Mutating a minibinder against SoxS

The site on SoxS from Paracoccus posed a problem of mixed chemistry. Aliphatic and aromatic side chains such as V96, V104, Y100 and W75 shared the surface with the charges of R72, E93, R99 and E107, so a binder had to cover nonpolar groups without stranding polar ones. No experimental measurements were used, and all structures and binding effects were computational predictions.

The target sequence was: MGAAAVMLPLGVRAAPPSGWRLMMVESPACHHCRAWHAQIGPGYAASAAGRAAPILHVDVDGPYPDGLALARRPWITPTFVLLSDGSEAGRIEGYVGQRYFYPVLEEMMRGAGLTLGA

The starting binder, 65 residues in three helices, was: MLAKVKAEADRLLDQGRPYAAWNVLMAYIFAEEDLGVRFDEDATVSDVVDLALRISRRKRGDADQ

In silico complex, binder last:
């Protein structure tokens, strides 16, 4: 325990995100990203999905967390990557509206073995 | 055309097929916004999906260089 604080010199790579996370790869110029922030963003953290997989915002130009295991490089924005200890468990590419976001996200989460709250 | 695509997406969502609903909407958005394609009122949802599949192949072909 005590040695970990001394062991964080420049040679320490940033650990991949632990647990379940939803990584949103986005761009400031992306109006579909702005729509997500307006429609979903304010309520996401309080939602069942958001409590299970807290959002992690990543600019498409970086920096990306180190140690990620992605199936492929994101090619559109937004792209939502479900991470399990830094490994991709699924992804949703694009954003098509508030009505469709949680149904797709929650189906992806269940297919990956993520238990949504009771 | 958007109304037709939304109606199909809503139908798919009601059938418990949210991925299919998502994909048909993404196909429409991508064709209109990235390629500037305008669909006639006579166009079908199948026309939108077919175009999106061609667009996806071009993007992958370009990325493989």
């Amino acid at each position: 325990m005590g040695a970990a604080a001394v062991m964080l010199p420049l040679g320490v790579r940033a650990a991949p995100p632990s647990g379940w996370r939803l990584m949103m790869v986005e761009s400031p110029a992306c109006h579909h990203c702005r729509a997500w922030h307006a429609q979903i963003g304010p309520g996401y953290a309080a939602s069942a999905a958001g409590r299970a997989a807290p959002i992690l915002h990543v600019d498409v130009d970086g920096p990306y967390p180190d140690g990620l295991a992605l199936a492929r490089r994101p090619w559109i924005t937004p792209t939502f990557v479900l991470l399990s200890d830094g490994s991709e468990a699924g992804r949703i590419e694009g954003y098509v509206g508030q009505r469709y976001f949680y149904p797709v996200l929650e189906e992806m989460m269940r297919g990956a073995g993520l238990t949504l709250g009771a | 055309m958007l109304a037709k695509v939304k109606a199909e997406a809503d139908r798919l969502l009601d059938q418990g097929r949210p991925y299919a609903a998502w994909n048909v909407l993404m196909a429409y958005i991508f064709a209109e916004e990235d390629l500037g394609v305008r669909f006639d009122e006579d166009a079908t949802v199948s026309d939108v999906v077919d175009l999106a599949l061609r667009i996806s192949r071009r993007k992958r072909g370009d990325a493989d260089q």

Its first helix met target R99, Y100 and P103, its second lay along the nonpolar surface around V96 and V104, and its third touched W75 through K59. This design served as the initial running best.

For R to D at position 60, predicted binding to the target was steady. Neither side chain made a lasting target contact from this spot on the third helix, which probably explained why reversing the charge mattered little. The mutation was not kept.

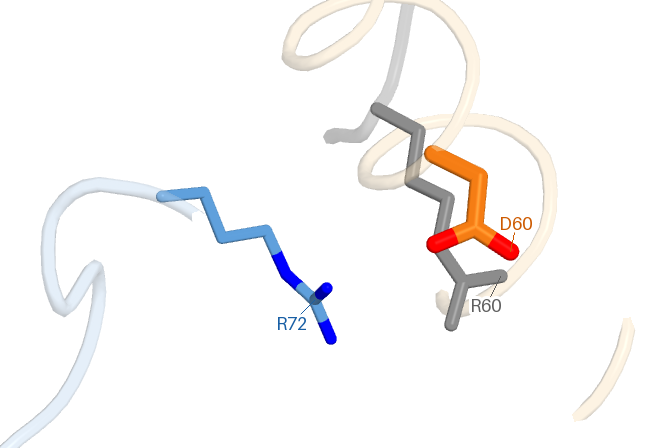
R to D at position 60 near target R72, with the old side chain gray, the new one orange and the target blue. The close-ups each come from a single predicted structure, whose polar contacts are dashed; a bond that most other predictions lack is treated as absent in the text.

With Y to F at position 19, the binder was predicted to grip about as well as before. This second-helix ring still lay against target V104, E107 and M108 and now reached I92, suggesting that the hydroxyl was dispensable. The running best stood.

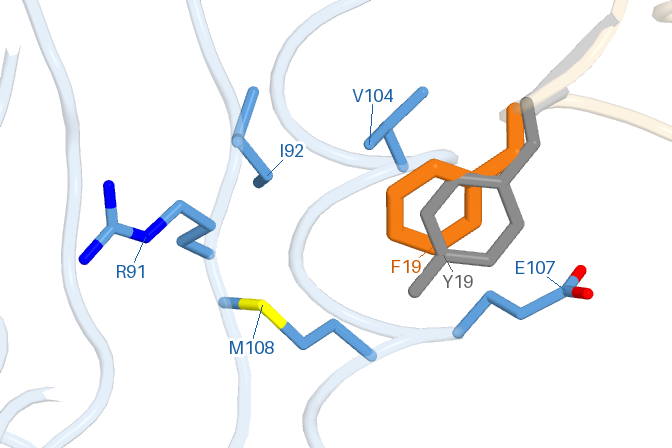
Y to F at position 19, with target I92, V104, E107 and M108.

The model suggested that S to Y at position 56 left affinity far higher. Serine had made no stable contact, whereas tyrosine reached from the third helix to rest on target W75 and hydrogen-bond to E93, a plausible fit for a ring tipped with a hydroxyl. Binder R60 and A63 also settled onto W75, and D64 formed a salt bridge with target R72. This candidate became the running best.

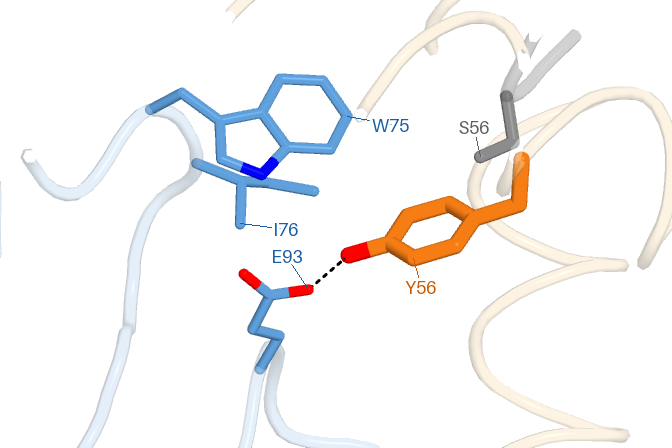
S to Y at position 56, with target W75, I76 and E93.

For W to E at position 22, predicted binding was higher. In the second helix, tryptophan had covered target I92, G94, Y95, V96, Y100, F101 and V104 and hydrogen-bonded to the E93 backbone. Glutamate retained only I92, V96 and V104. These contacts did not explain the gain, since burying a charge among nonpolar groups is usually costly. The mutation was carried forward.

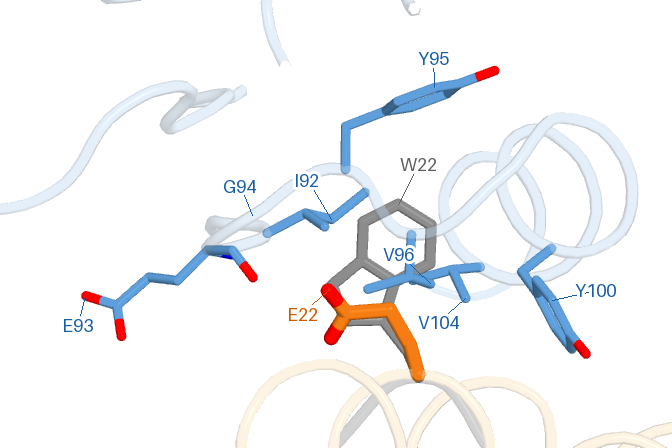
W to E at position 22, with target I92, V96, Y100 and V104.

With E to D at position 41, the modelled grip was about the same. Both acids sat in a binder loop clear of the target, and the change was not adopted.

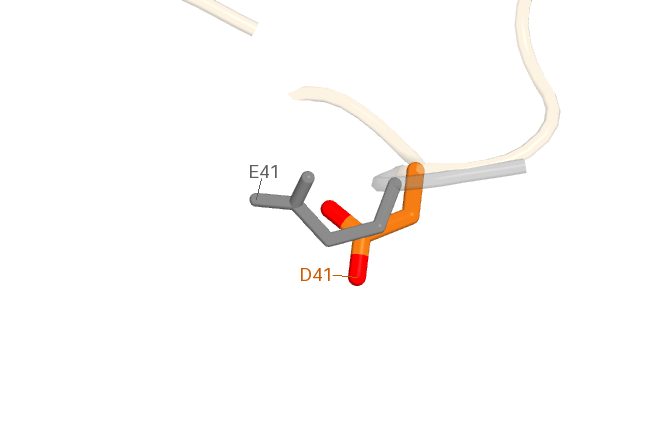
E to D at position 41, with no target residue close enough to draw.

The model suggested that L to I at position 13, Y to F at 56 and R to V at 60 together left affinity far lower. Isoleucine lost leucine's contact with target R99, phenylalanine lost I76 and the hydrogen bond to E93, and valine only grazed R72 and W75 where arginine had rested on W75. No single loss could be blamed, and all three mutations were discarded.

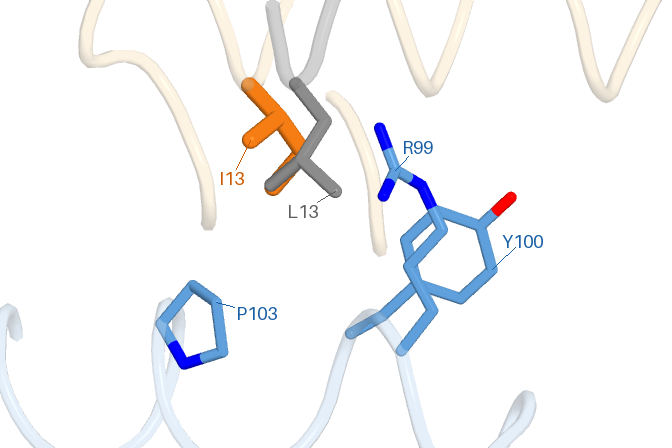
L to I at position 13, with target R99, Y100 and P103.

For L to N at position 13, predicted binding was far lower. Leucine had nestled from the first helix against target R99, Y100 and P103, but with asparagine no reliable pose emerged. A polar amide was probably ill suited to that niche, and leucine stayed.

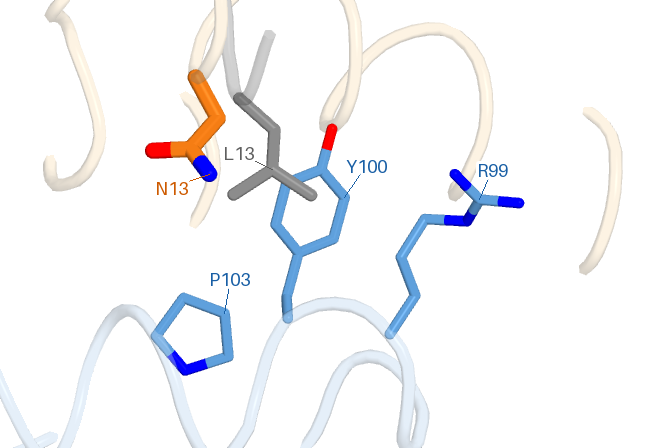
L to N at position 13, with target R99, Y100 and P103.

With D to R at position 10, the binder was expected to grip far worse. Aspartate in the first helix had formed a salt bridge with target R99 and a hydrogen bond to Y100. The candidate could not be placed with confidence, plausibly because like charges would now face each other, and it was dropped.

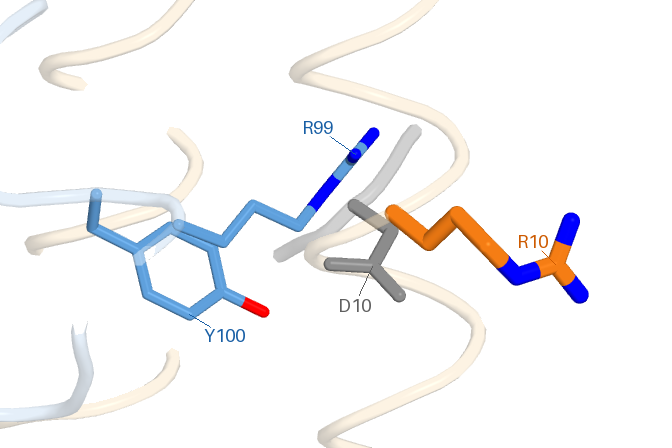
D to R at position 10, overlaid on the earlier pose beside target R99 and Y100.

The model suggested that L to A at position 13 left affinity far lower. Alanine reached target Y100 but not R99 or P103, and binder A9 lost Y100. Alongside the asparagine result, this implied that the niche needed bulk as well as nonpolar character. Leucine was retained.

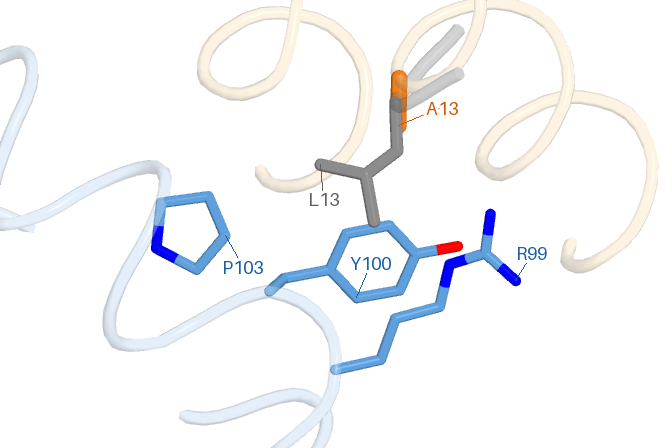
L to A at position 13, with target R99, Y100 and P103.

For K to F at position 59, predicted binding was far lower. Both side chains touched target W75, so the ring gained no new partner, while binder R60 came close to the like-charged target R72. The bulkier group may have disturbed the seating of the third helix. It was not kept.

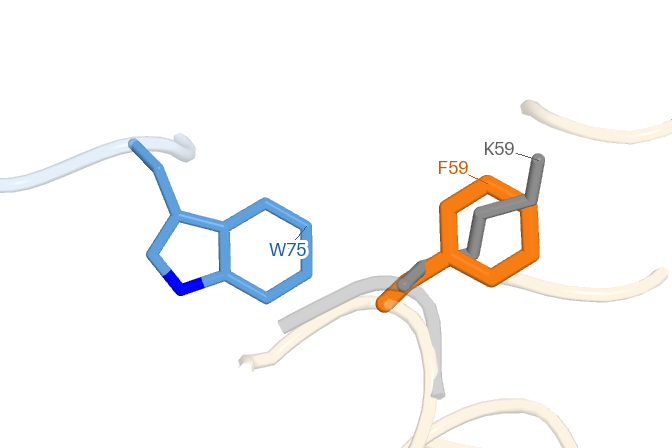
K to F at position 59, with target W75.

With L to M at position 25, the modelled grip was far worse. Both residues lay against target V96 and Y100 from the second helix. Elsewhere, binder Y19 gained a hydrogen bond to the M108 backbone, but Y56 lost target I76 and R60 approached target R72. Branched leucine may have set the helices better than flexible methionine, although the local contacts gave no explanation. Leucine remained.

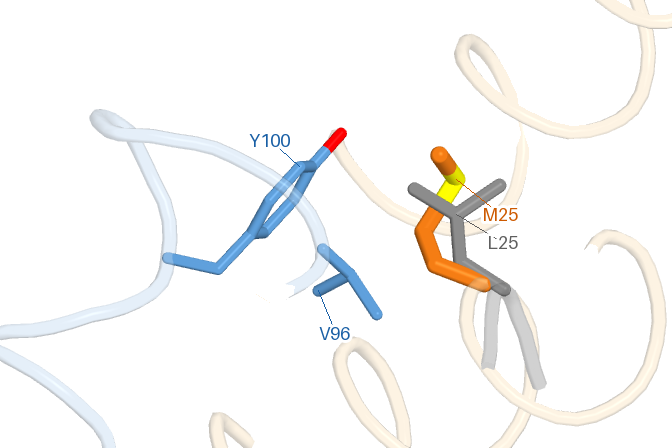
L to M at position 25, with target V96 and Y100.

The model suggested that Y to F at position 19, E to W at 22 and L to E at 51 left affinity about where it was. Phenylalanine again added target I92, tryptophan recovered its broad footprint and backbone hydrogen bond, and position 51 stayed out of the interface. More contact brought no clear net benefit, and the running best was unchanged.

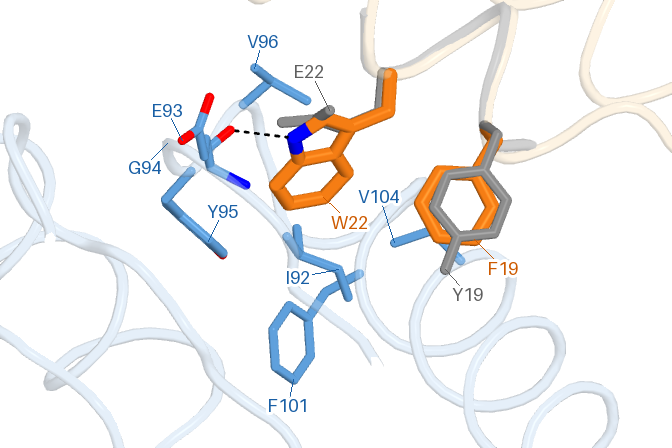
E to W at position 22 and Y to F at 19, with target I92, E93, V96 and V104.

For A to H at position 9, P to M at 18 and R to K at 60, predicted binding was far lower. Alanine had sat against target Y100, proline against P103, V104 and E107, and arginine against W75. No dependable pose remained. Larger groups at 9 and 18 might have crowded the interface, but the effects could not be separated, and none of the mutations was kept.

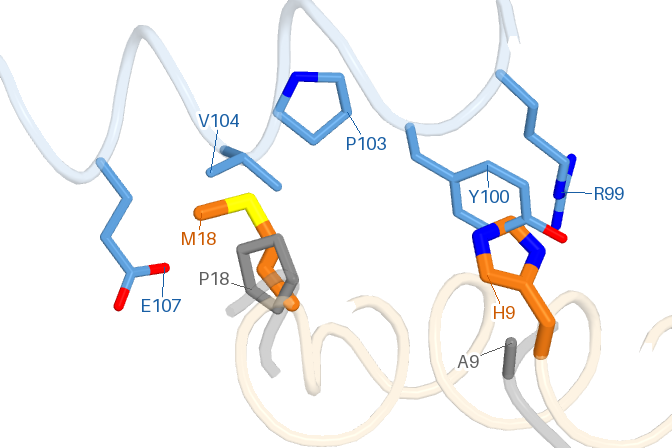
P to M at position 18 and A to H at 9, overlaid on the earlier pose beside target Y100, P103, V104 and E107.

With R to W at position 60, the binder was predicted to grip far worse. Tryptophan kept arginine's contact with target W75 and added R72, but binder Y56 lost W75. Now that the third helix was engaged, a large ring here seemed to displace a useful neighbor. Arginine was retained.

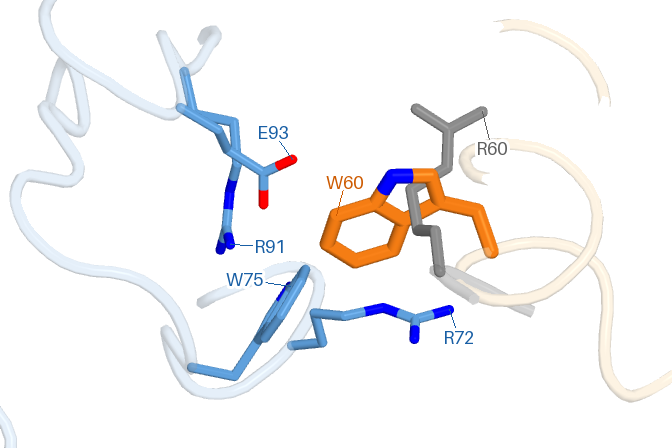
R to W at position 60, with target R72, W75, R91 and E93.

The model suggested that F to L at position 30 left affinity lower. Phenylalanine had rested on target W75 from the second helix, whereas leucine merely brushed W75 and I76, and binder Y56 lost I76. The ring's reach and flat face probably fitted better, and it stayed.

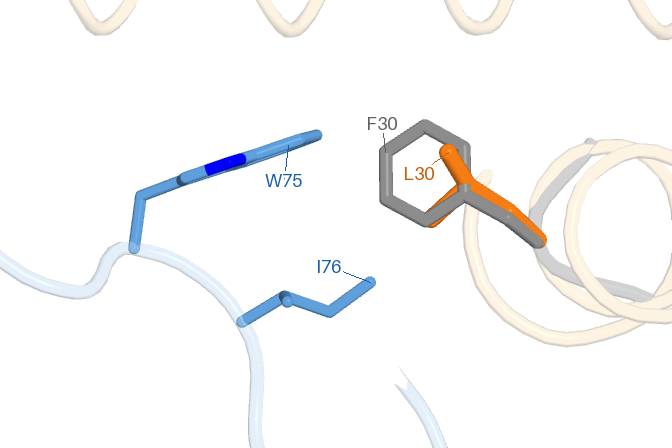
F to L at position 30, with target W75 and I76.

For M to A at position 26, predicted binding was lower. Methionine in the second helix had leaned on target V96, while alanine scarcely reached V96 or E93. The shorter side chain probably left a gap, and the mutation was set aside.

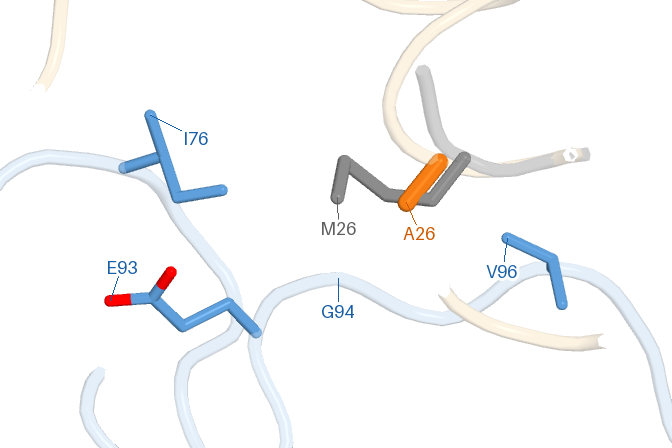
M to A at position 26, with target E93, G94 and V96.

With E to W at position 22, M to Q at 26 and K to A at 59, the binder was expected to grip better. Tryptophan again spread over the nonpolar floor and hydrogen-bonded to the backbone of target E93. Glutamine traded V96 for E93, plausibly a suitable neighbor for a long polar side chain, and alanine still touched W75 with less bulk than lysine. Credit belonged to the combination, which became the running best.

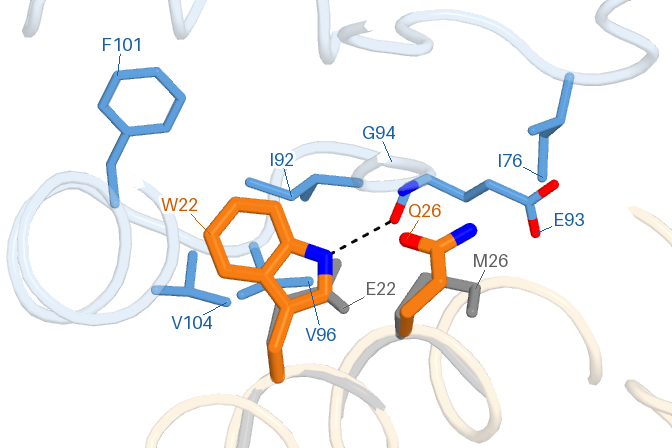
E to W at position 22 and M to Q at 26, with target I92, E93, V96 and F101.

The model suggested that D to M at position 10, W to M at 22 and D to G at 64 left affinity far lower. These mutations removed the acids paired with target R99 and R72 as well as the central indole, and no credible pose was found. Their separate costs were unresolved, and the candidate was rejected.

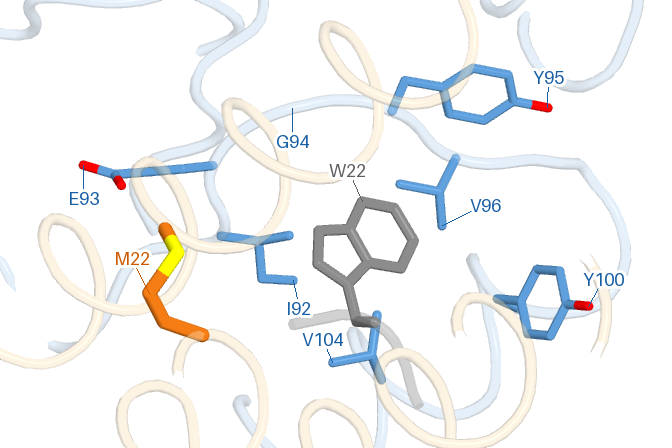
W to M at position 22, overlaid on the earlier pose beside target I92, V96, Y100 and V104.

The best design overall carried Q26, Y56 and A59, with the original W22 restored. It had a confidently modelled interface and was predicted to bind far better than the start.

Its sequence was: MLAKVKAEADRLLDQGRPYAAWNVLQAYIFAEEDLGVRFDEDATVSDVVDLALRIYRRARGDADQ

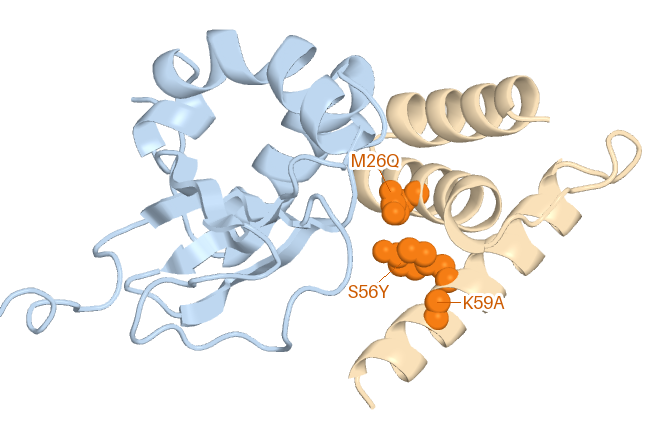
The final complex, with the target pale blue, the binder pale orange and side chains that differ from the start as orange spheres.

The predictions favored a binder anchored at both ends of the site. At target R99 and Y100, they favored an acid at binder position 10 and leucine at 13. At target W75 and E93, they favored tyrosine at 56, which gave the largest isolated gain, supported by phenylalanine at 30 and accompanied by a salt bridge from D64 to target R72. Between these anchors, they preferred leucine at 25 and a side chain longer than alanine at 26, and accepted either tyrosine or phenylalanine at 19. Tryptophan at 22 featured in the best design, but glutamate had outperformed it in an earlier background, so it was not shown to be essential. The predictions argued against a positive charge facing target R99, a small or polar residue at 13, methionine at 25, and bulky rings at 59 or 60.